User: What chemical problem does this site on the Gemella exodeoxyribonuclease 7 small subunit pose for an antibody Fv?

Target: MSKENFETSLMNLEKIVAELESGKLSLEDSLERYKQGIDLIKNCNALIENAEKEVAKLTKDFKDNE

Starting Fv: VH: EVQLVESGGGLVQPGGSLRLSCEASEITVSSYDMNWVRQAPGKGLEWVSIIWLDGSTNYADSVKGRFTISRDNSKNTMYLQMNSLRAEDTAVYYCARLRSLSTVKFWGQGTLVTVSS VL: QSVLTQPPSVSAAPGQKVTISCSGSSSNIGRWDVSWYQQLPGTAPKLLIYDNNERASGIPDRFSGSKSGTSATLGITGLQTGDEADYYCGTFDYILFHLVFGGGTKLTVL

Computed backbone of the complex, before any changes:
């Protein structure tokens, strides 16, 4: 289960958004932080998609065994 | 120029402890996901540990329970506390700053840990 | 075993070209950008290629990268003796939740 990984990604994304909103970063640091945020969103989406596939597989297996 | 300087390596007996340090210049350690990556002699790169922006940590299964990553923001330094050392922990240890989750932008020069019985 | 698979070695004469492959899975290369690192003898790794095909600062254009499916390729043309090094691919794996690397490829220029 990747619940902890999902929560880690969300909490770190929240910190990245706060850093970007602060206005204190240089342009270069802002672009790198933005890339990190995009990666964390991408990771969250991957974890959700994987969980959806697992649910679909379990549902199919259940129906096929009936 | 960003520089990462590791220190604290050395020769230690199995079961011993060492603390590695990675001092950063021109970047703030707490503003980036910082990692330890090691390389056993003649072998490839192996991820060891990460400390995330929010301070949470993850470890490779091979070191979990024995190693602790931490940082001291007042010294701009990341640490790796290594306890219960084993021969297989013998490696050069690099600190690594990510550009992104998939990319290390800056590597330190490494510090050698030798665990010899 | 490394998470990503690379050939242990490749070789070619000066001036020739080589490719180095990196094979992964849907949880890593299939979803994430690939990076390549050069490790000259006795030195730390350094970033060579990022975002699959972007050269790091100061890297000449005879180094190139590409990605297709769950595999990535580093290309080196105009080989020089100074290119003798170990080359590592790296990426993120969302199941393992960390950086993963290939086992490394030793390039020999003969």
């Amino acid at each position: 289960m990747s619940k902890e990984n999902f929560e880690t990604s969300l909490m770190n994304l929240e910190k990245i958004v706060a850093e970007l909103e602060s206005g204190k970063l240089s342009l270069e640091d802002s672009l790198e932080r933005y890339k990190q945020g995009i990666d964390l969103i991408k990771n969250c989406n991957a974890l959700i998609e994987n969980a959806e596939k697992e649910v679909a597989k379990l549902t199919k297996d259940f129906k096929d065994n009936e | 120029e960003v520089q990462l300087v590791e220190s604290g390596g050395g020769l230690v007996q199995p079961g011993g402890s060492l603390r590695l340090s990675c001092e950063a210049s021109e970047i703030t350690v707490s503003s980036y996901d910082m990692n330890w990556v090691r390389q056993a002699p003649g072998k490839g790169l192996e991820w060891v540990s990460i400390i995330w922006l929010d301070g949470s940590t993850n470890y490779a299964d091979s070191v979990k329970g024995r190693f602790t990553i931490s940082r001291d923001n007042s010294k701009n330094t990341m640490y790796l506390q290594m306890n219960s050392l084993r021969a297989e922990d013998t490696a050069v240890y690099y600190c690594a700053r990510l550009r992104s989750l998939s990319t290390v932008k800056f590597w330190g020069q490494g510090t050698l840990v030798t665990v010899s019985s | 075993q490394s998470v990503l698979t690379q050939p242990p070695s490749v070789s070619a004469a000066p001036g020739q070209k080589v490719t180095i492959s990196c094979s992964g899975s849907s949880s890593n290369i299939g979803r994430w950008d690939v990076s390549w690192y050069q490790q000259l003898p006795g030195t730390a790794p350094k970033l060579l290629i990022y975002d699959n095909n972007e050269r790091a600062s100061g890297i000449p254009d005879r180094f190139s990268g590409s990605k297709s499916g769950t595999s990535a390729t580093l290309g080196i043309t105009g080989l020089q003796t100074g290119d003798e090094a170990d080359y590592y691919c790296g990426t993120f794996d969302y199941i393992l939740f960390h950086l993963v690397f290939g086992g490394g490829t030793k390039l020999t220029v003969l």

Reply: The site is helical and largely polar, with acids, bases and amides interspersed among a few hydrophobic side chains. A binder has to compensate for the water it displaces while accommodating both signs of charge. Every structure and binding outcome here is computed, and none is measured. Numbering runs sequentially along each chain, and each variant is compared with the baseline, the best design so far.

User: Heavy L53 in CDR-H2 packs against target I16, and heavy L101 in CDR-H3 against D39. Their backbones hydrogen-bond to N12 and D39, respectively. Is the heavy L53Y, L101R variant going to bind worse?

Reply: Yes, far worse by prediction, with no reliable pose. Either larger side chain might displace a backbone hydrogen bond, but this pair cannot show which is responsible.

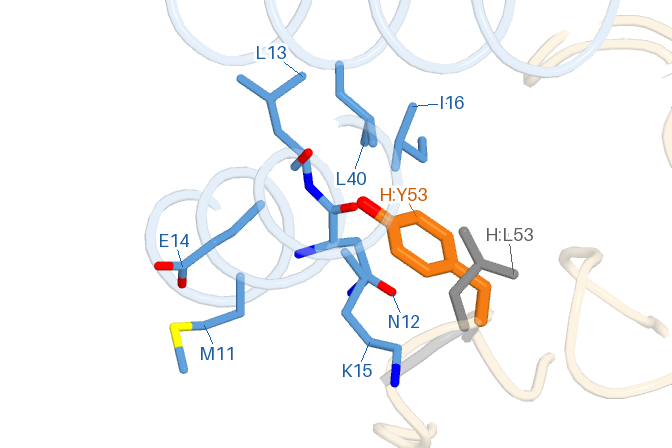
Heavy L53Y overlaid on the baseline pose near target N12, K15 and I16, with the old side chain gray, the new one orange and target residues blue. In every panel, a dashed line is a polar contact in that particular model; a bond that most other predictions lack is treated as absent in the text.

User: Light F97 in CDR-L3 rests on target N5, T8 and N43. Would ordering light F97R give me a better binder?

Reply: No, a worse predicted binder. Arginine touches only N5, and more distant contacts go too, including heavy Y32's hydrogen bond to target D29. A long, charged side chain may fit poorly among these neutral polar residues.

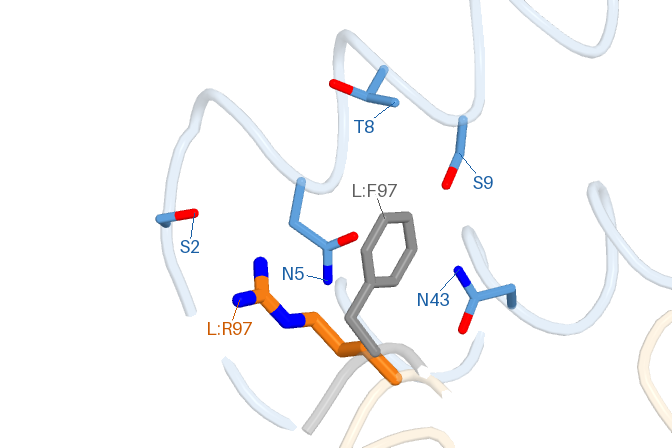
Light F97R beside target N5, T8 and N43.

User: Heavy R97 in CDR-H3 forms a salt bridge with target E32, and light F92 in CDR-L3 grazes N43. If I introduce heavy R97T and light F92I, what happens to binding?

Reply: Predicted binding drops sharply, and no dependable pose emerges. Threonine cannot replace the salt bridge, which is a plausible cause, though light F92I may contribute.

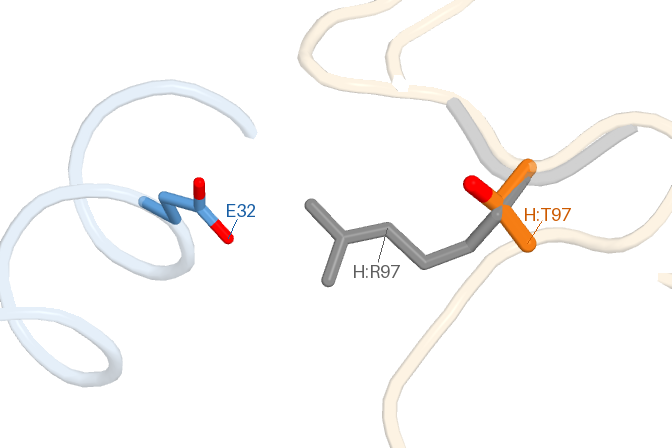
Heavy R97T overlaid on the baseline pose near target E32.

User: Is light F97S, which removes the ring lying against target N5, T8 and N43, expected to enhance or reduce affinity?

Reply: It is expected to do neither, so the baseline stays. Serine hydrogen-bonds to N5 and light F92 settles against N43, while heavy W52 loses contact with N12. The new interactions seem to offset the lost packing.

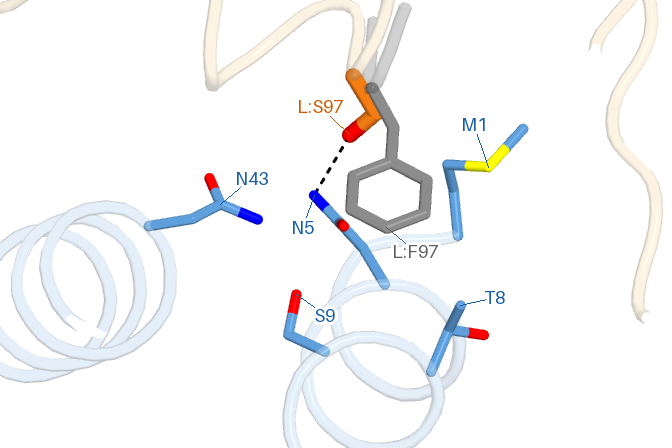
Light F97S with target N5, T8 and N43.

User: Heavy Y32 in CDR-H1 hydrogen-bonds to target D29. Heavy D54 in CDR-H2 holds N12 through backbone and side-chain hydrogen bonds. Will heavy Y32D with D54R bind worse?

Reply: Yes, much worse in the prediction, which yields no trustworthy pose. The new aspartate could repel D29, and arginine could disrupt the bonds to N12. Their effects cannot be separated.

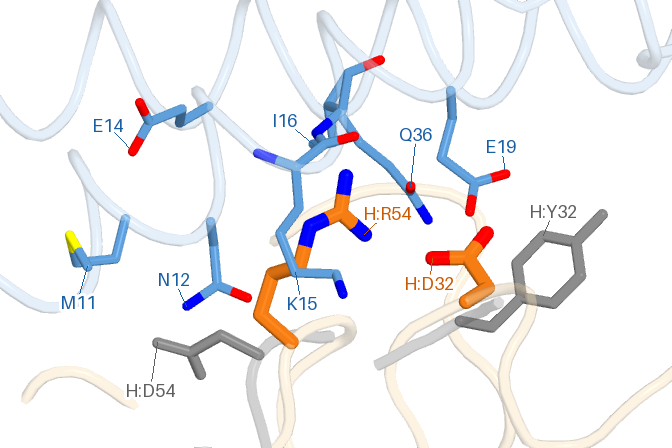
Heavy D54R and Y32D overlaid on the baseline pose near target N12, K15, E19 and Q36.

User: Heavy S100 in CDR-H3 touches target K35, and light W32 in CDR-L1 lies across D39, K42 and N43. Would heavy S100N with light W32E give me a better binder?

Reply: No, a far worse one is predicted, without a settled pose. Glutamate gives up a broad ring and brings negative charge near D39, although asparagine might also crowd K35.

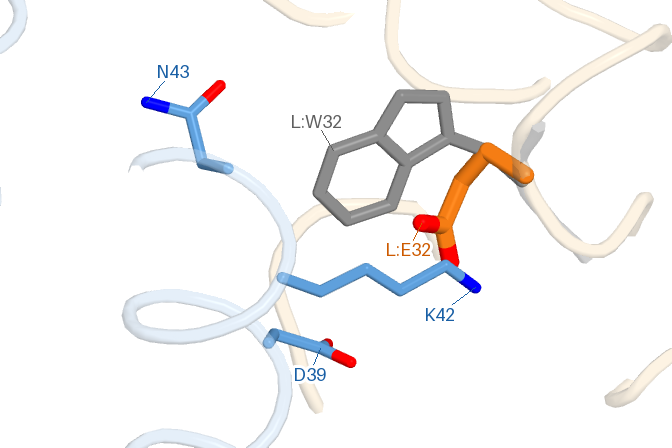
Light W32E overlaid on the baseline pose near target D39, K42 and N43.

User: Take the heavy leucines again, L53 against target N12 and I16, and L101 against D39. What happens with heavy L53A and L101Y?

Reply: Modelled binding decreases greatly, and the pose is uncertain. Alanine probably loses the reach to I16, while tyrosine may be too bulky beside D39. Either could be the cause.

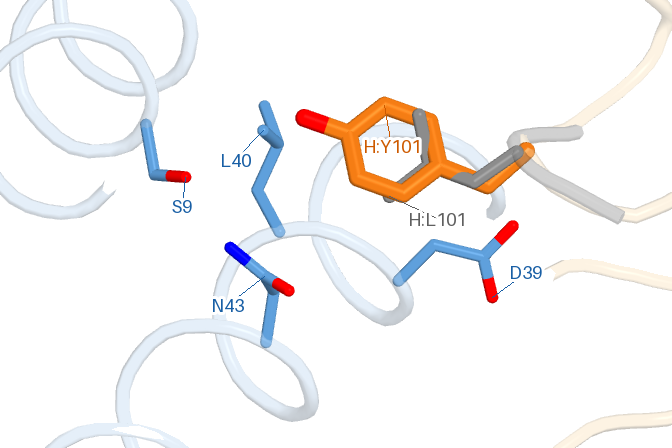
Heavy L101Y near target D39, L40 and N43.

User: Light R31 in CDR-L1 pairs with target E49, touches A46 and hydrogen-bonds to K42 through its backbone. Is light R31K expected to enhance or reduce affinity?

Reply: Neither, according to the prediction. Lysine keeps the backbone bond and packs against K42 and A46, but loses the E49 salt bridge. That bridge apparently adds little, and the baseline is unchanged.

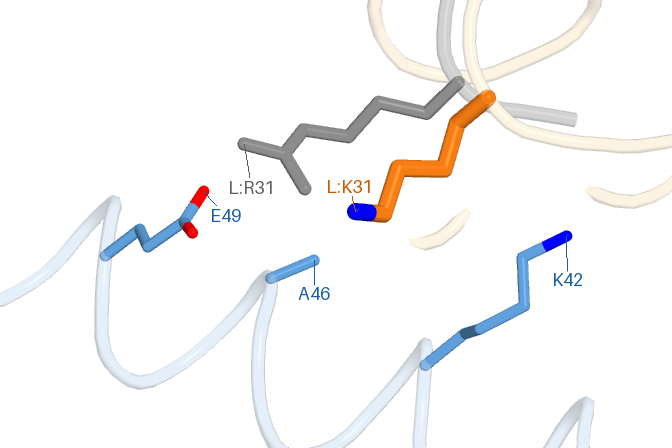
Light R31K beside target K42, A46 and E49.

User: Heavy D54 bonds to target N12, and light W32 covers D39, K42 and N43. Is heavy D54Y with light W32Q going to bind worse?

Reply: Yes, it is predicted to be worse. Tyrosine packs against M11 and N12 without the hydrogen bonds, and glutamine makes only a hydrogen bond to N43. The backbone bonds from heavy L101 to D39 and light R31 to K42 disappear, and light D33 comes unfavorably close to D39. The pair seems to loosen a wider network.

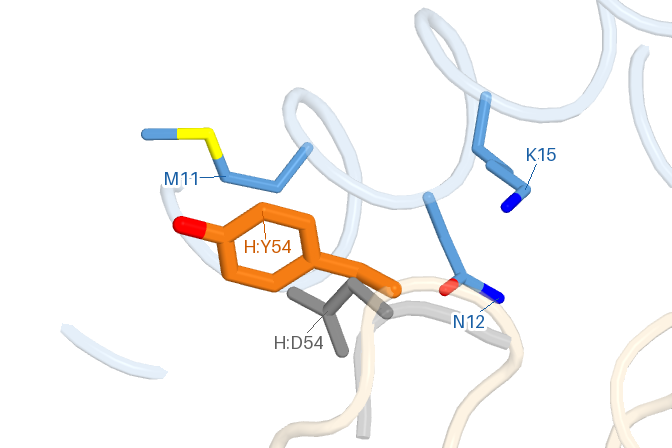
Heavy D54Y beside target M11, N12 and K15.

User: Would heavy L101R alone, replacing the leucine that packs and backbone-bonds to target D39, give me a better binder?

Reply: No, the predicted binder is far worse and has no credible pose. This substitution is enough to do the damage without heavy L53Y. Arginine could pair with an aspartate in principle, but its length or buried charge probably does not suit this spot.

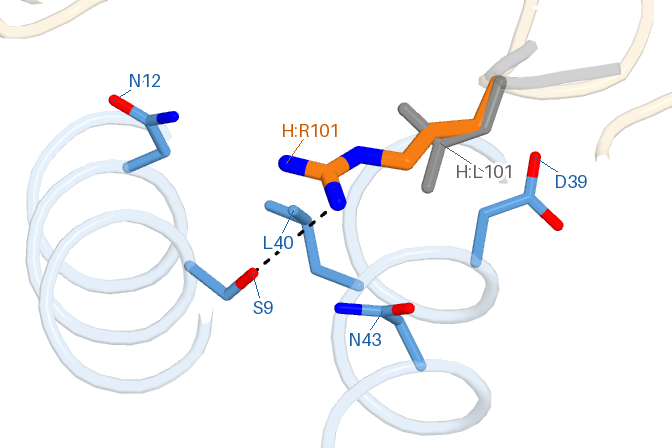
Heavy L101R near target N12, D39, L40 and N43.

User: Suppose I introduce heavy D54S and S100Q, changing the aspartate bonded to target N12 and the serine touching K35. What happens to binding?

Reply: Computed binding falls steeply, with no reliable placement on the target. Serine may hold N12 less well, or glutamine may need more room than K35 allows. Neither is tested alone.

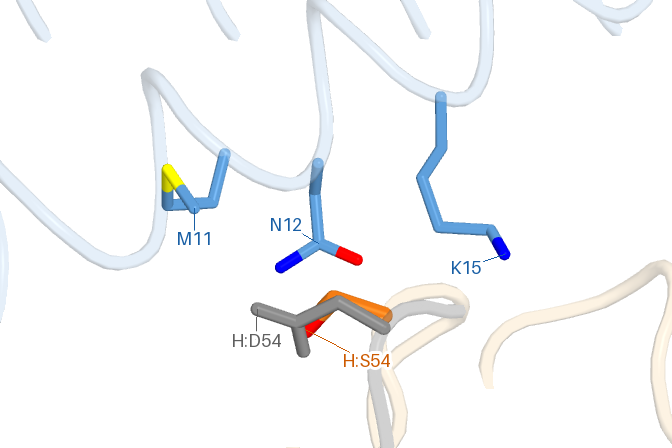
Heavy D54S overlaid on the baseline pose near target M11, N12 and K15.

User: Light R31Q removes the charge from the residue contacting target K42, A46 and E49. Is it expected to enhance or reduce affinity?

Reply: It is expected to do neither, and is not carried forward. Only the backbone bond to K42 remains. All three side chains tried here preserve that bond, which suggests it matters more than the charge.

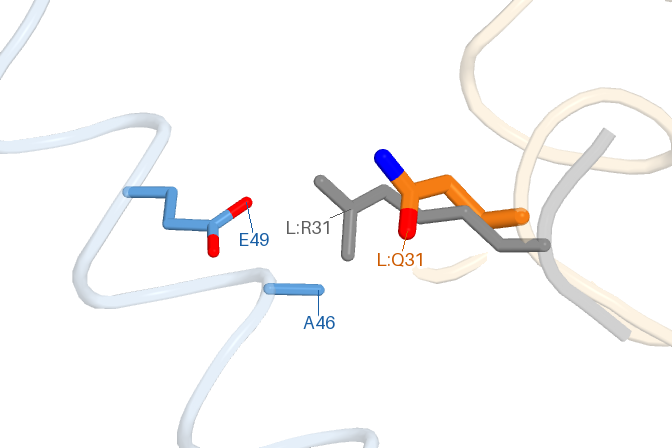
Light R31Q beside target A46 and E49.

User: Heavy R99 in CDR-H3 sits near target K35, which is also positive, and light F97 packs against N5, T8 and N43. Will heavy R99Y with light F97N bind worse?

Reply: No, it is predicted to bind better, and both substitutions enter the baseline. Tyrosine packs against E32 and K35, asparagine hydrogen-bonds to N5 and N43, and light F92 gains contact with N43. Relieving repulsion and matching amide to amide are both plausible benefits, but the credit cannot be divided.

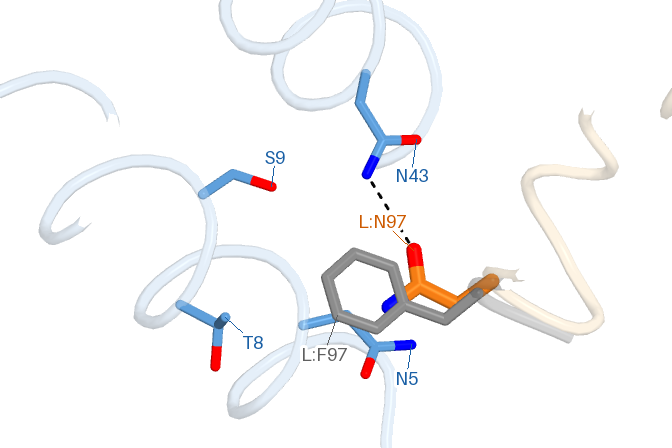
Light F97N among target N5, T8 and N43.

User: Heavy Y32 now hydrogen-bonds to target D29 and packs against R33, while heavy S56 in CDR-H2 only brushes T8 and N12. Would heavy Y32E with S56G give me a better binder?

Reply: No, a much worse predicted binder, lacking a dependable pose. Both variants with an acid at heavy 32 fare badly, perhaps through losing the ring or repelling target D29 and E32. Each carries a second substitution, however, and glycine could loosen CDR-H2.

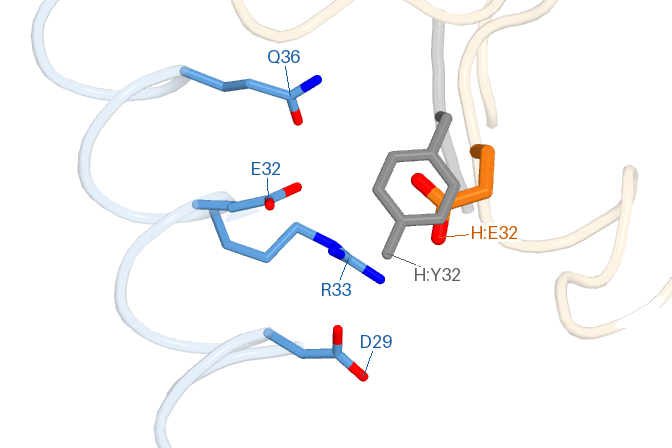
Heavy Y32E overlaid on the baseline pose near target D29, E32 and R33.

User: Heavy Y99 lies against target E32 and K35, and heavy S100 against K35. What happens if I introduce heavy Y99F and S100V?

Reply: Predicted binding decreases. Phenylalanine keeps the packing and adds a backbone bond to Q36, and valine touches K35 and D39. However, heavy K105 loses its salt bridge to E28, and light D33 and D51 lose theirs to K35. The more hydrophobic loop may disturb these charge pairs.

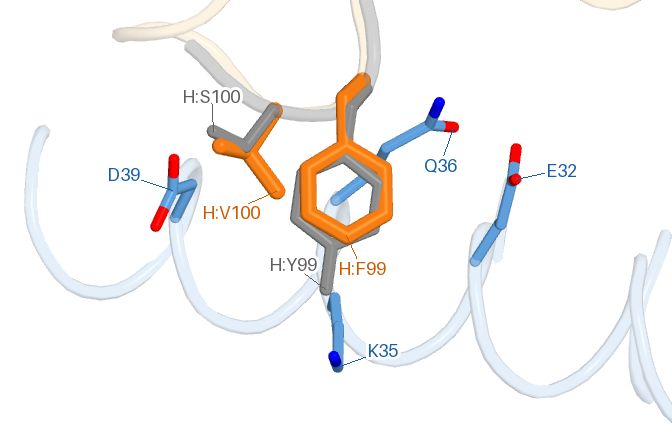
Heavy Y99F and S100V with target E32, K35, Q36 and D39.

User: Heavy D33 in CDR-H1 makes only glancing contact with target Q36. Is heavy D33F expected to enhance or reduce affinity?

Reply: It is expected to enhance it, and joins the baseline. The ring packs against N12, Q36 and L40, and heavy Y99 gains a backbone bond to Q36. Phenylalanine probably fills underused space and removes a poorly partnered charge near hydrophobic L40.

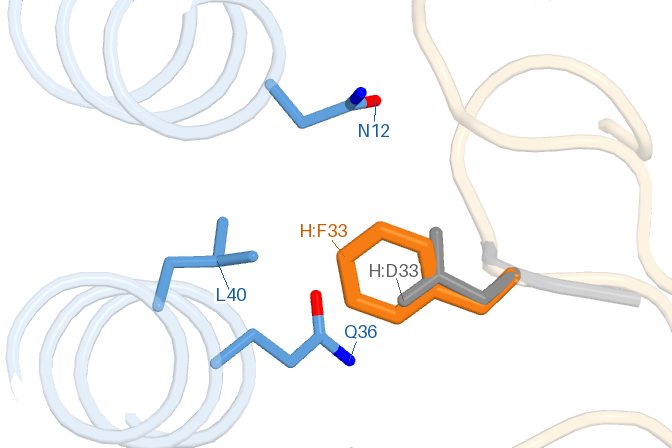
Heavy D33F with target N12, Q36 and L40.

User: In this baseline, heavy Y32 both packs against and hydrogen-bonds to target R33. Is heavy Y32F going to bind worse?

Reply: No, about equally by prediction, so tyrosine stays. Phenylalanine loses the hydrogen bond but keeps the packing, suggesting that the ring matters more than the hydroxyl.

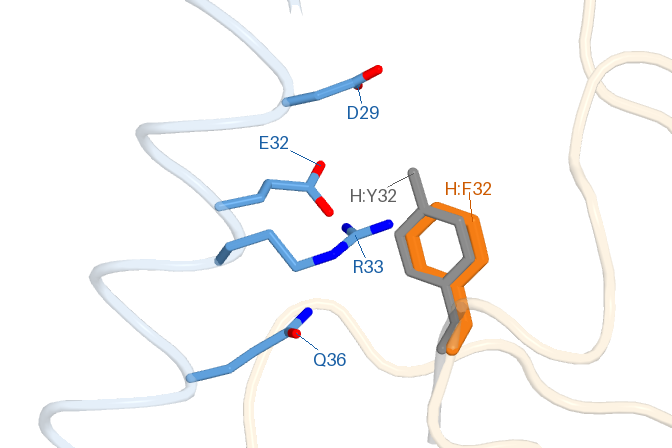
Heavy Y32F near target D29, E32 and R33.

User: Heavy L101 backbone-bonds to target D39 and packs against D39 and L40. Light R31 contacts K42, A46 and E49. Would heavy L101F with light R31Q give me a better binder?

Reply: No, a worse one is predicted. Phenylalanine keeps leucine's contacts and reaches N43, while glutamine retains only the K42 backbone bond. Heavy S31 gains a hydrogen bond to E19, but heavy F33 loses N12 and heavy Y99 loses its Q36 bond. Since light R31Q was neutral on an earlier baseline, crowding by the new ring is the likelier cause.

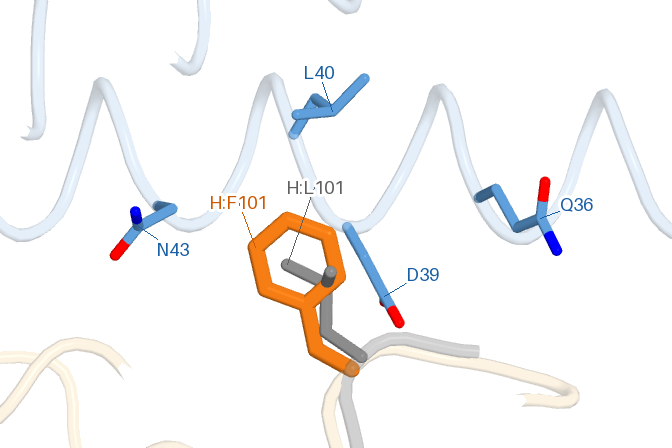
Heavy L101F among target Q36, D39, L40 and N43.

User: Which design comes out best, and what does this target want?

Reply: The best carries heavy D33F, heavy R99Y and light F97N. It has a confidently modelled interface and is predicted to bind far better than the starting Fv.

Final Fv: VH: EVQLVESGGGLVQPGGSLRLSCEASEITVSSYFMNWVRQAPGKGLEWVSIIWLDGSTNYADSVKGRFTISRDNSKNTMYLQMNSLRAEDTAVYYCARLYSLSTVKFWGQGTLVTVSS VL: QSVLTQPPSVSAAPGQKVTISCSGSSSNIGRWDVSWYQQLPGTAPKLLIYDNNERASGIPDRFSGSKSGTSATLGITGLQTGDEADYYCGTFDYILNHLVFGGGTKLTVL

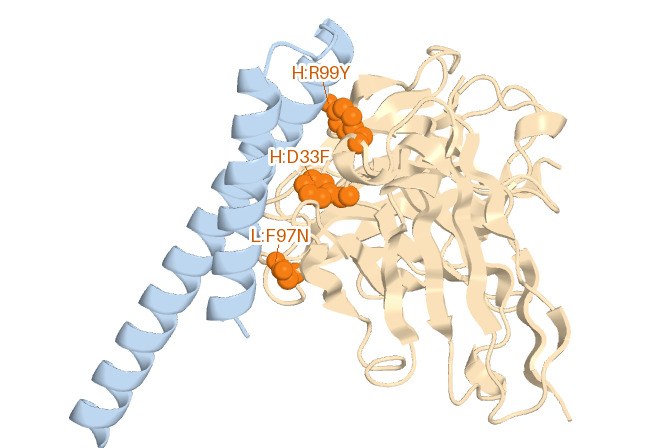
The whole final complex, with the target pale blue, the binder pale orange and side chains differing from the start as orange spheres.

The predictions favor aromatic packing along this polar surface: heavy F33 against target N12, Q36 and L40, heavy Y99 against E32 and K35, and either tyrosine or phenylalanine at heavy 32 against R33. At light 97 they accept a small polar side chain facing N5, with asparagine also reaching N43. The side chain at light 31 is forgiving.

They favor keeping leucine at heavy 101 against target D39 and L40. Evidence from paired substitutions, which is less certain, supports keeping heavy L53 and D54 at N12, a small serine at heavy 100, and light W32 across D39, K42 and N43. The modelled salt bridges also look worth preserving: heavy R97 and K105 with the target's E28 and E32 patch, and light D33 and D51 with K35.

The predictions disfavor arginine at light 97 or heavy 101, and probably rings at heavy 101 and acids at heavy 32. An added contact appears to help only when it leaves the surrounding hydrogen bonds and salt bridges in place.